The starting design is a 94-residue minibinder that lays two helices against a glutamine amidotransferase type-2 domain-containing protein from Eubacteriales. All structures and binding effects described here are computational predictions, with no experimental measurements behind them.

Target sequence: MIHEECGIFGIFGTDGTEAAEAVYYGLFALQHRGQESCGIAVNLAGEIKVHKDMGLVNEVFDERSLAGLPGRMAIGHVRYSTTGQSVRENAQPLVTRYSKGLMALAHNGNLSNTADLRKSLGQQGAIFQTTIDSGIIAYLIARFRNQTQTVEEAVSMAMSILQGAYCLLIMSRGKLIAVRDPLGFRPLCIGLIGETVVFASETCALDAVGAAFERDVEPGEIVVVDKNGISSRAVILRYHRVL

Starting binder: QSLEEALEEMYQKAFKAFQELLILFLLYSDESGKNDEDGKEFYEIFREKVKAFMKELEELAKEIENAGDDDYPYLIYALYELYQSMKNFKDDVQ

In silico complex, binder last:
């Protein structure tokens, strides 16, 4: 179906990096035709600010809105498909709360077990009125994060429940995390501008911000960027679809 | 059936058992939000068991990636034991 046509972009910059502006150009490169929504979330000293709305990237953002998103770490999302019921609240990035603060999530892909998960989780909080897989993903990560020492550990637990195609960008207080599903259905690549790390759905977005292509995120990989640099965690999941 | 096929089948059984436990854990943690001290204590035991099972499954998955033919019988047995442990714990919490 059409939900899977999204673009994601993330940047972990250095002091002085204008992260929201970089994300703007990355998202502009990722939008193709007929955009449904877009959004940018920035992290400034642990506070997350987000601007998102229905429309094209250049309609939703201008110099004023970008100036309102200060910070050197940011993620963004564009949806370039019709979903039938799209509202501003469902635009990404999604911001969710956990015991240690806020996280922002941007997601590209489609889960294959959304209905089963909604049923199994009961009426845990109402919630998933939309076609948005990202709401379930954000919920699981936040729930597991309350029980784990790190965001990436929570992500690993969520990945053992999630089935289907996904690429994720997760922005926490001090980390930018990129995730690719164990089967690698969707692209996600890494680029560098000096020490600045960029993640993008497609290399055209790396080109748009002057980032040199470094490599793809591997199927099942969790890539973590923090003040100490880039690290990677291998996903151990070997799942097949079993009926 | 080859040993490779048996290993993969046993891994998938253990993985599915772990998924079921993890979903039960999420459901239990929602109900325990208003429970007394006994419910809080059991919740912590449940959480630690889930973490331990996940770690064991991760370690076995890494060993499978590096396995040669001589390793397969050991890995199948280790996965069977893990599967049984998770199954027994699931029965205990229900």
């Amino acid at each position: 179906m059409i939900h899977e046509e999204c673009g994601i972009f993330g940047i972990f910059g250095t002091d002085g990096t204008e992260a929201a502006e970089a994300v703007y150009y990355g998202l502009f490169a990722l939008q193709h035709r007929g955009q449904e929504s877009c959004g940018i979330a920035v992290n400034l000293a642990g506070e997350i600010k987000v601007h998102k709305d229905m429309g094209l990237v250049n309609e939703v953002f201008d110099e004023r809105s970008l100036a309102g998103l200060p910070g050197r770490m940011a993620i963004g999302h564009v949806r370039y498909s019709t979903t039938g019921q799209s509202v501003r609240e469902n635009a990404q990035p999604l911001v969710t709360r956990y015991s240690k603060g806020l996280m922002a999530l941007a997601h590209n892909g489609n889960l294959s077990n959304t209905a089963d998960l909604r049923k199994s989780l009961g009426q845990q909080g109402a919630i998933f009125q939309t076609t948005i897989d990202s709401g379930i993903i954000a919920y699981l990560i936040a729930r597991f994060r309350n029980q784990t020492q790190t965001v990436e550990e929570a992500v690993s637990m969520a990945m053992s429940i999630l089935q289907g195609a996904y690429c994720l960008l997760i922005m926490s207080r001090g980390k930018l995390i990129a995730v690719r599903d164990p089967l690698g259905f969707r692209p996600l690549c890494i680029g560098l501008i000096g020490e600045t790390v960029v993640f993008a759905s497609e290399t055209c977005a790396l080109d748009a911000v002057g980032a040199a292509f470094e490599r793809d995120v591997e199927p099942g990989e969790i890539v973590v960027v923090d003040k100490n640099g880039i690290s990677s965690r291998a996903v151990i999941l070997r799942y097949h679809r079993v009926l | 059936q080859s040993l490779e096929e048996a290993l993969e089948e046993m891994y998938q059984k253990a993985f599915k058992a772990f998924q079921e436990l993890l979903i039960l854990f999420l459901l239990y943690s929602d109900e325990s939000g208003k429970n007394d001290e006994d419910g809080k204590e059991f919740y912590e035991i449940f959480r630690e068991k889930v973490k331990a099972f996940m770690k064991e499954l991760e370690e076995l998955a890494k060993e499978i990636e590096n396995a040669g033919d001589d390793d397969y019988p050991y890995l199948i047995y280790a996965l069977y034991e893990l599967y049984q442990s998770m199954k027994n714990f699931k029965d205990d919490v229900q």

Along binder helix 1, E8, Y11, Q12 and F15 meet the target loop spanning L237 to H240. Farther on, L22 rests against target F144 and I161, while S29 and D30 engage target R143. Helix 2 sets M54 against target S156 and M157, and E65 beside target R238.

Edits always refer to the binder. Each mutant is made from, and compared with, the parent sequence, meaning the best design so far.

## Mutant 1: E8K+I64K

Binder E8 forms a salt bridge with target R238 and touches H240, while binder I64 leans on the same arginine. With lysine at both positions, the mutant is a poorer predicted binder and is dropped. It has no reliable pose, but placing two positive charges near an arginine plausibly causes repulsion.

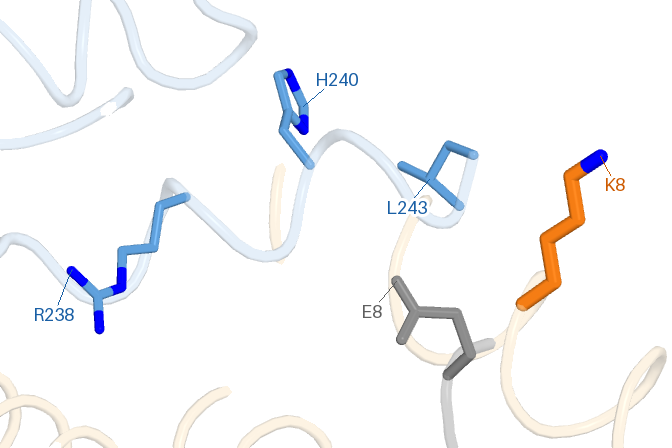
E8K beside target R238 and H240, with the old side chain gray, the new one orange and target residues blue. These views use one predicted model apiece and draw its polar contacts as dashes; some don't hold up in repeat predictions, and the text doesn't count them.

## Mutant 2: S29E+M54D

Binder S29 hydrogen bonds to target R143, and binder M54 lies against target S156 and M157. These edits are predicted to diminish binding, so the parent sequence stays. The new contacts are uncertain. Burying aspartate against methionine may cost more than glutamate could gain near arginine, though neither edit is tested alone.

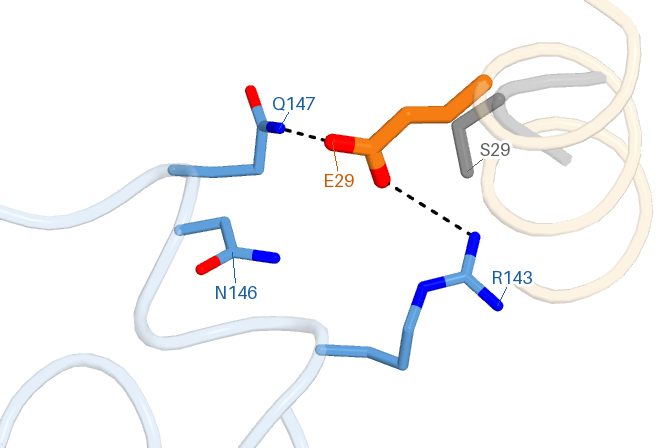
S29E with target R143, N146 and Q147.

## Mutant 3: F15E+F18W

Both phenylalanines touch target S160, and binder F15 also reaches target L237 and Y239. The result is a poorer predicted binder, which is set aside. Its placement is unresolved, but glutamate may suit the partly nonpolar site badly, or tryptophan may be too bulky.

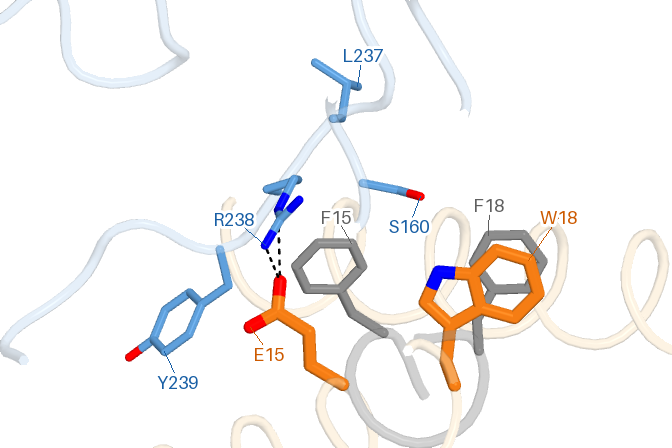
F15E+F18W near target S160, L237 and Y239.

## Mutant 4: Q12F+L27V

Binder Q12 hydrogen bonds to the backbone of target R238 and H240 and contacts Y239. Binder L27 only grazes target S120, L121 and Q124. Predicted binding is about the same, and neither edit is kept.

F12 rests on target Y239 and V27 on target Q124. Binder F18 and E58 gain contact with target L237, while binder E8 loses its salt bridge. Added packing may offset the lost polar bonds.

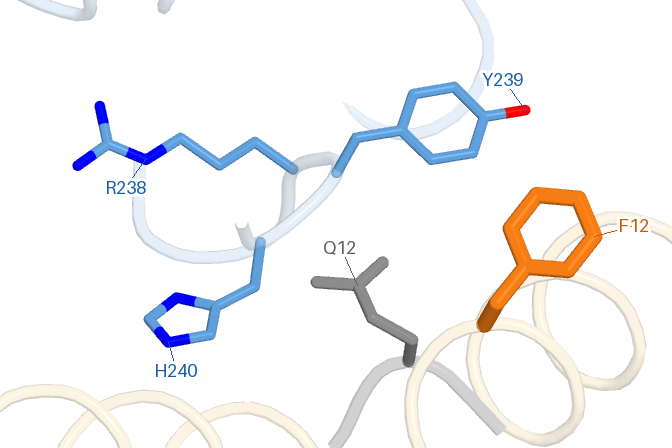
Q12F beside target R238, Y239 and H240.

## Mutant 5: Q19D+L22K

Binder Q19 hydrogen bonds to the backbone of target S160, and binder L22 sits on target F144 and I161. This mutant is a far poorer predicted binder and is discarded. No dependable pose emerges. Lysine would bring charge into a hydrophobic patch, and aspartate lacks glutamine's reach and hydrogen-bond donor, so either could be responsible.

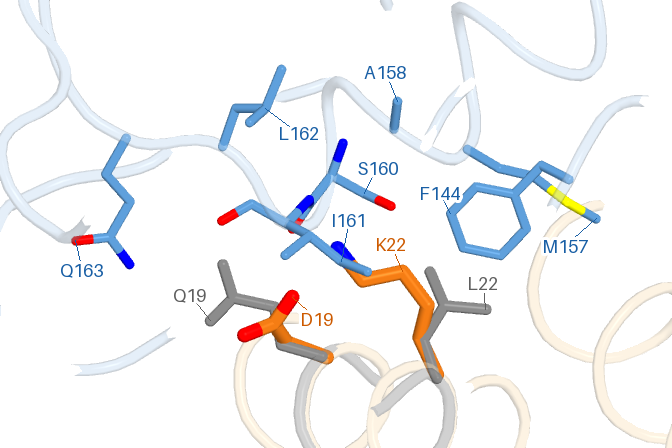
Q19D+L22K laid onto the parent pose, near target F144, S160 and I161.

## Mutant 6: Y11F+L27K

Binder Y11 lies against target R238, while binder L27 skims target S120, L121 and Q124. The pair leaves predicted binding essentially unchanged, and the parent sequence stands.

F11 now meets target Y239, and K27 meets target Q124, which also gains a backbone hydrogen bond with binder I23. These gains may balance the loss of the binder's E8 salt bridge and Q12 hydrogen bonds.

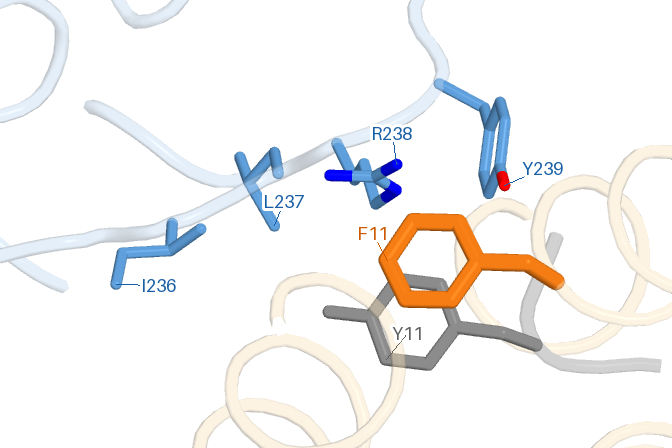
Y11F alongside the target loop from I236 to Y239.

## Mutant 7: F15H+E65K

Binder F15 contacts target S160, L237 and Y239, and binder E65 forms a salt bridge with target R238. Together the edits are predicted to boost binding, and this mutant becomes the parent sequence.

H15 keeps a ring against target L237 and Y239 and adds hydrogen bonds to the target backbone at S160 and R238. K65 scarcely reaches that arginine. Histidine's mix of packing and hydrogen bonding may outweigh the lost salt bridge, but the edits are not separated, and other contacts change too, with binder I23 now reaching target I161.

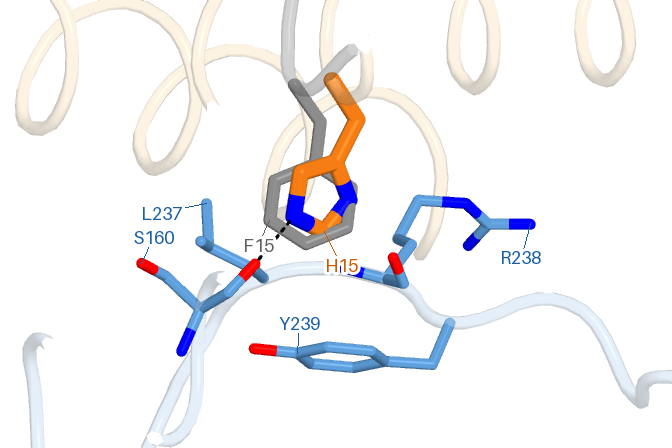
F15H among target S160, L237, R238 and Y239.

## Mutant 8: I23M+Y43F

Binder I23 touches target I161, while binder Y43 has no consistent partner in the current parent sequence. The mutant is a better predicted binder, and both edits carry forward.

The pose shifts, with M23 spanning target L121 and I161 and F43 settling against target Q147. Binder F25 gains target F144, although the binder loses its E8 salt bridge and the H15 hydrogen bond to target S160. Broader nonpolar packing is a plausible reason for the pair's advantage.

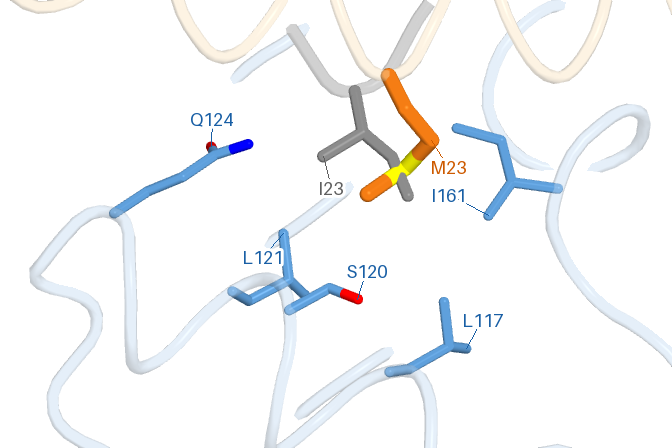
I23M with target S120, L121, Q124 and I161.

## Mutant 9: M54L+L57M

Binder M54 rests on target S156 and M157, whereas binder L57 makes no lasting target contact. The combination is predicted to boost binding and joins the parent sequence.

L54 keeps the same partners, and M57 stays off the interface. Binder Y11 gains a hydrogen bond to the backbone of target L237, a residue that binder A61 now touches too. The helices may seat more snugly, though contacts at the edited positions do not explain the gain.

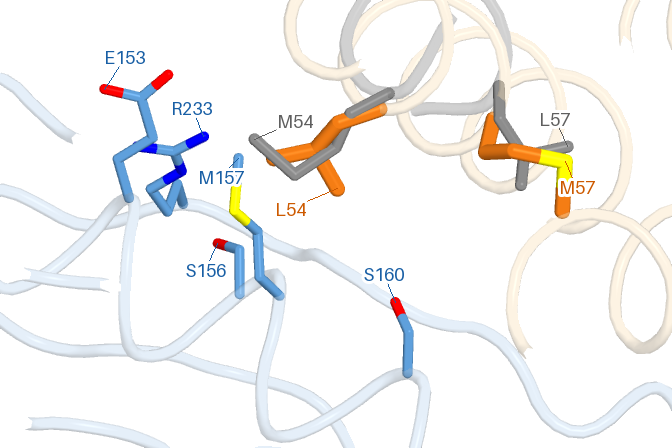
M54L+L57M near target E153, S156 and M157.

## Mutant 10: E4S+L54E

Binder E4 brushes target R241, and binder L54 contacts target S156 and M157. These edits are predicted to diminish binding sharply and are rejected.

The binder moves, and neither new residue holds a target contact. Binder L26 gains target L121 and L140, but binder F18 loses target S160 and binder M23 loses target L121. Both mutants with an acid at position 54 fare worse, suggesting that this site prefers a nonpolar side chain, although each carries a second edit.

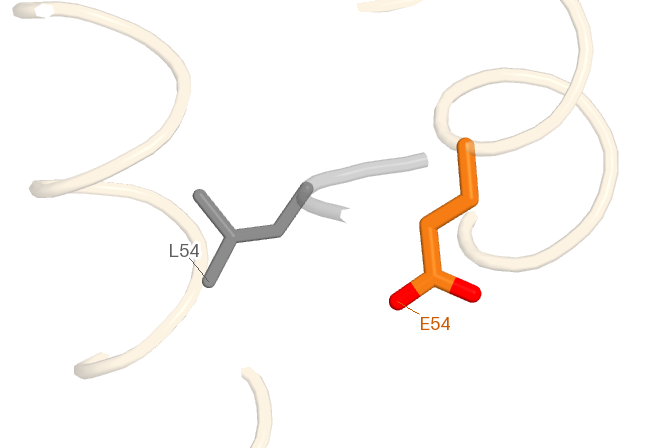
L54E with the parent binder laid onto the mutant's pose, with no target residue near enough to draw.

## Mutant 11: F25L+I45K

Binder F25 lies against target F144 and Q147, and binder I45 has no regular target partner. The edits give a better predicted binder, the new parent sequence.

L25 retains both contacts and adds target M157, while K45 remains outside the interface. Leucine may fit this patch more closely than a flat ring, though an indirect contribution from lysine cannot be excluded.

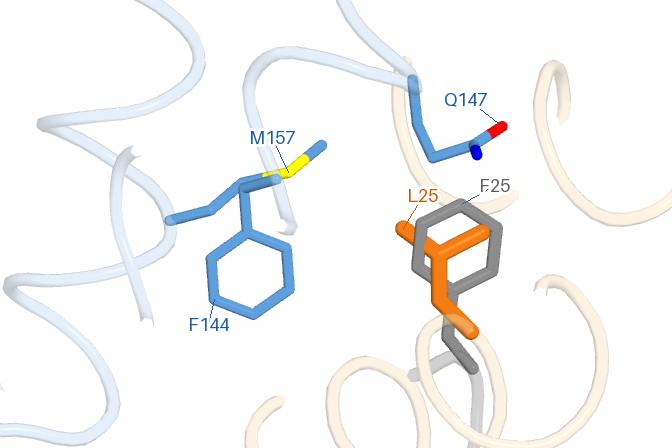
F25L with target F144, Q147 and M157.

## Mutant 12: E9D+K51L

Binder E9 has no stable target contact, and binder K51 only grazes target Q147, Q149, E153 and M157. This pair is predicted to boost binding and is carried forward.

D9 forms a salt bridge with target R241, and L51 presses against target M157. Binder Q19 also gains target I161, while binder R47 loses a hydrogen bond to target Q147. Either the new charge pair or the added nonpolar cover over methionine could account for the gain.

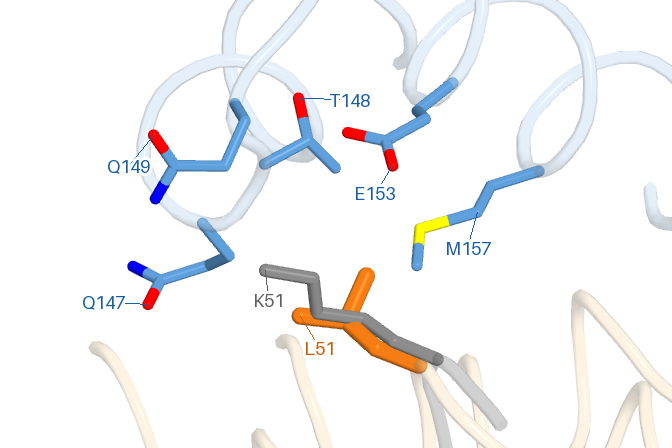
K51L near target Q147, Q149, E153 and M157.

## Mutant 13: L22F+E58D

Binder L22 nestles among target F144, M157 and I161. Binder E58 forms a salt bridge with target R233, hydrogen bonds to target S156 and touches target A234. The mutant is a far poorer predicted binder and is not kept.

Its pose is too uncertain to read. Both edits preserve chemical class but change size, so phenylalanine may crowd the patch, aspartate may fall short of its partners, or both.

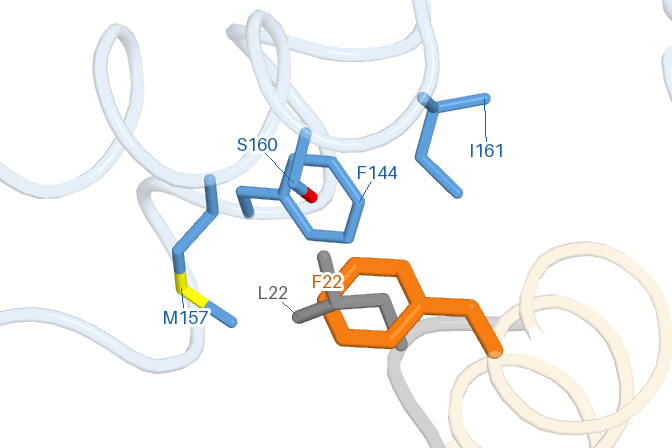
L22F among target F144, M157, S160 and I161.

## Mutant 14: Q1M+E63A

Neither Q1, at the binder's tip, nor E63, on helix 2, steadily touches the target. Predicted binding stays about level, and the parent sequence is retained. The replacements make no consistent contacts either, which probably explains the lack of effect.

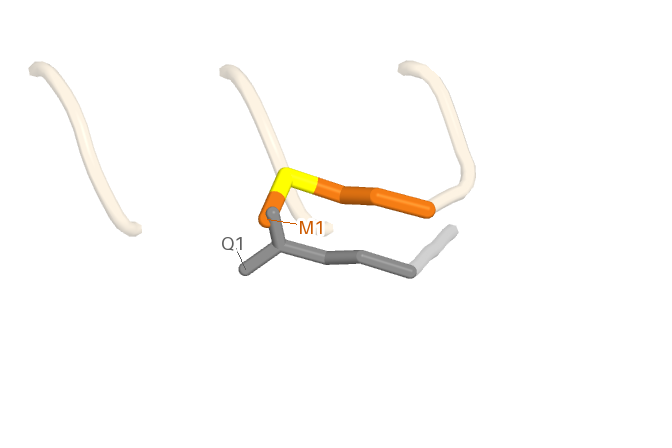
Q1M, with no target residue close enough to show.

## Mutant 15: M23I+R47K

Binder M23 now touches target S120 and L121 and makes a backbone hydrogen bond with target Q124. Binder R47 leans on target Q147. The edits are predicted to diminish binding and are dropped.

I23 merely skims target S120 and I161, while K47 keeps target Q147 and adds a hydrogen bond to it. Together with mutant 8, this suggests that methionine's reach matters at position 23, though neither mutant isolates it.

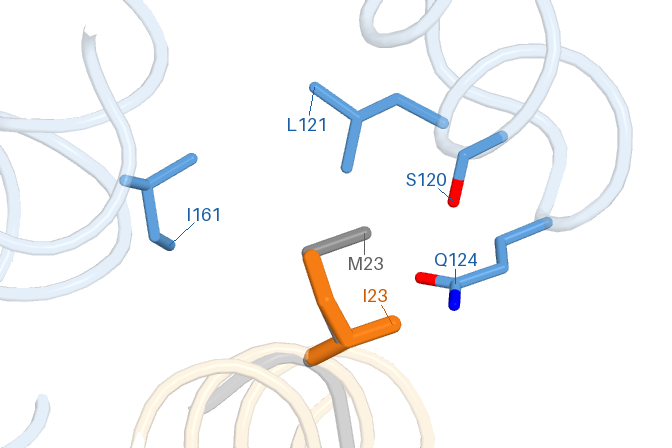
M23I with target S120, L121, Q124 and I161.

## Mutant 16: Q12N+L27K

Binder Q12 now has only glancing contact with target R238 and Y239, as does binder L27 with target Q124. The mutant is a comparable predicted binder, so the parent sequence stays. N12 brushes target Y239 and K27 brushes target Q124, suggesting that marginal contacts have simply been exchanged.

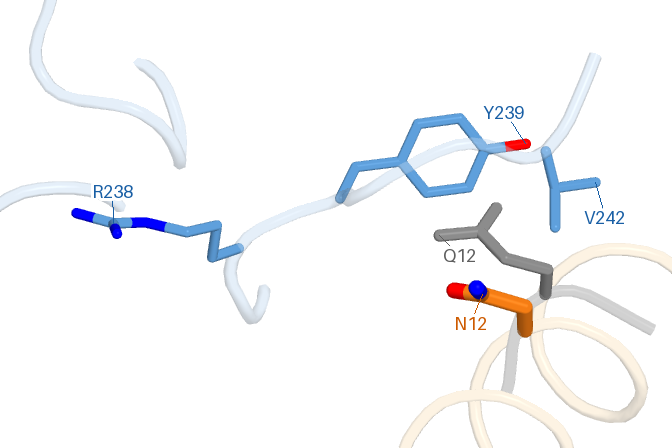
Q12N near target R238, Y239 and V242.

## The overall best design

Mutant 12 is the best design, a far better predicted binder than the start, with a confidently modelled interface. It carries E9D+F15H+I23M+F25L+Y43F+I45K+K51L+M54L+L57M+E65K.

Final binder: QSLEEALEDMYQKAHKAFQELLMLLLLYSDESGKNDEDGKEFFEKFREKVLAFLKEMEELAKEIKNAGDDDYPYLIYALYELYQSMKNFKDDVQ

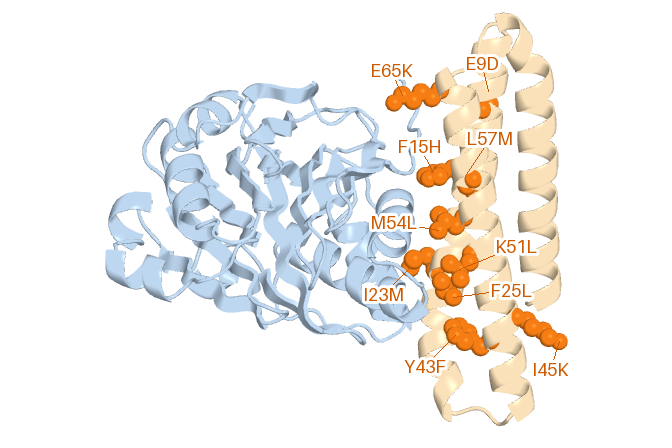
The final complex, with the target pale blue, the binder pale orange and side chains that differ from the start as orange spheres.

## What this target wants from a binder

The predictions favor nonpolar cover over target F144, M157 and I161, supplied by binder leucines at 22, 25, 26, 51 and 54, with binder M23 extending toward target L121.

Around that patch, they favor polar groups with suitable reach. Binder D9, D30 and E58 pair with target R241, R143 and R233, respectively, and binder Y11 and Q19 hydrogen bond to the target backbone. Histidine suits binder position 15, although its hydrogen bonds do not persist in the final model. Binder positions 1, 12, 27 and 63 tolerate the replacements tried.

Because the edits come in pairs, the cautions are inferences. The predictions argue against charge or extra bulk at binder position 22, acids at 54, shorter side chains at 19, 23 or 58, glutamate at 15 combined with tryptophan at 18, and paired lysines at 8 and 64 near target R238.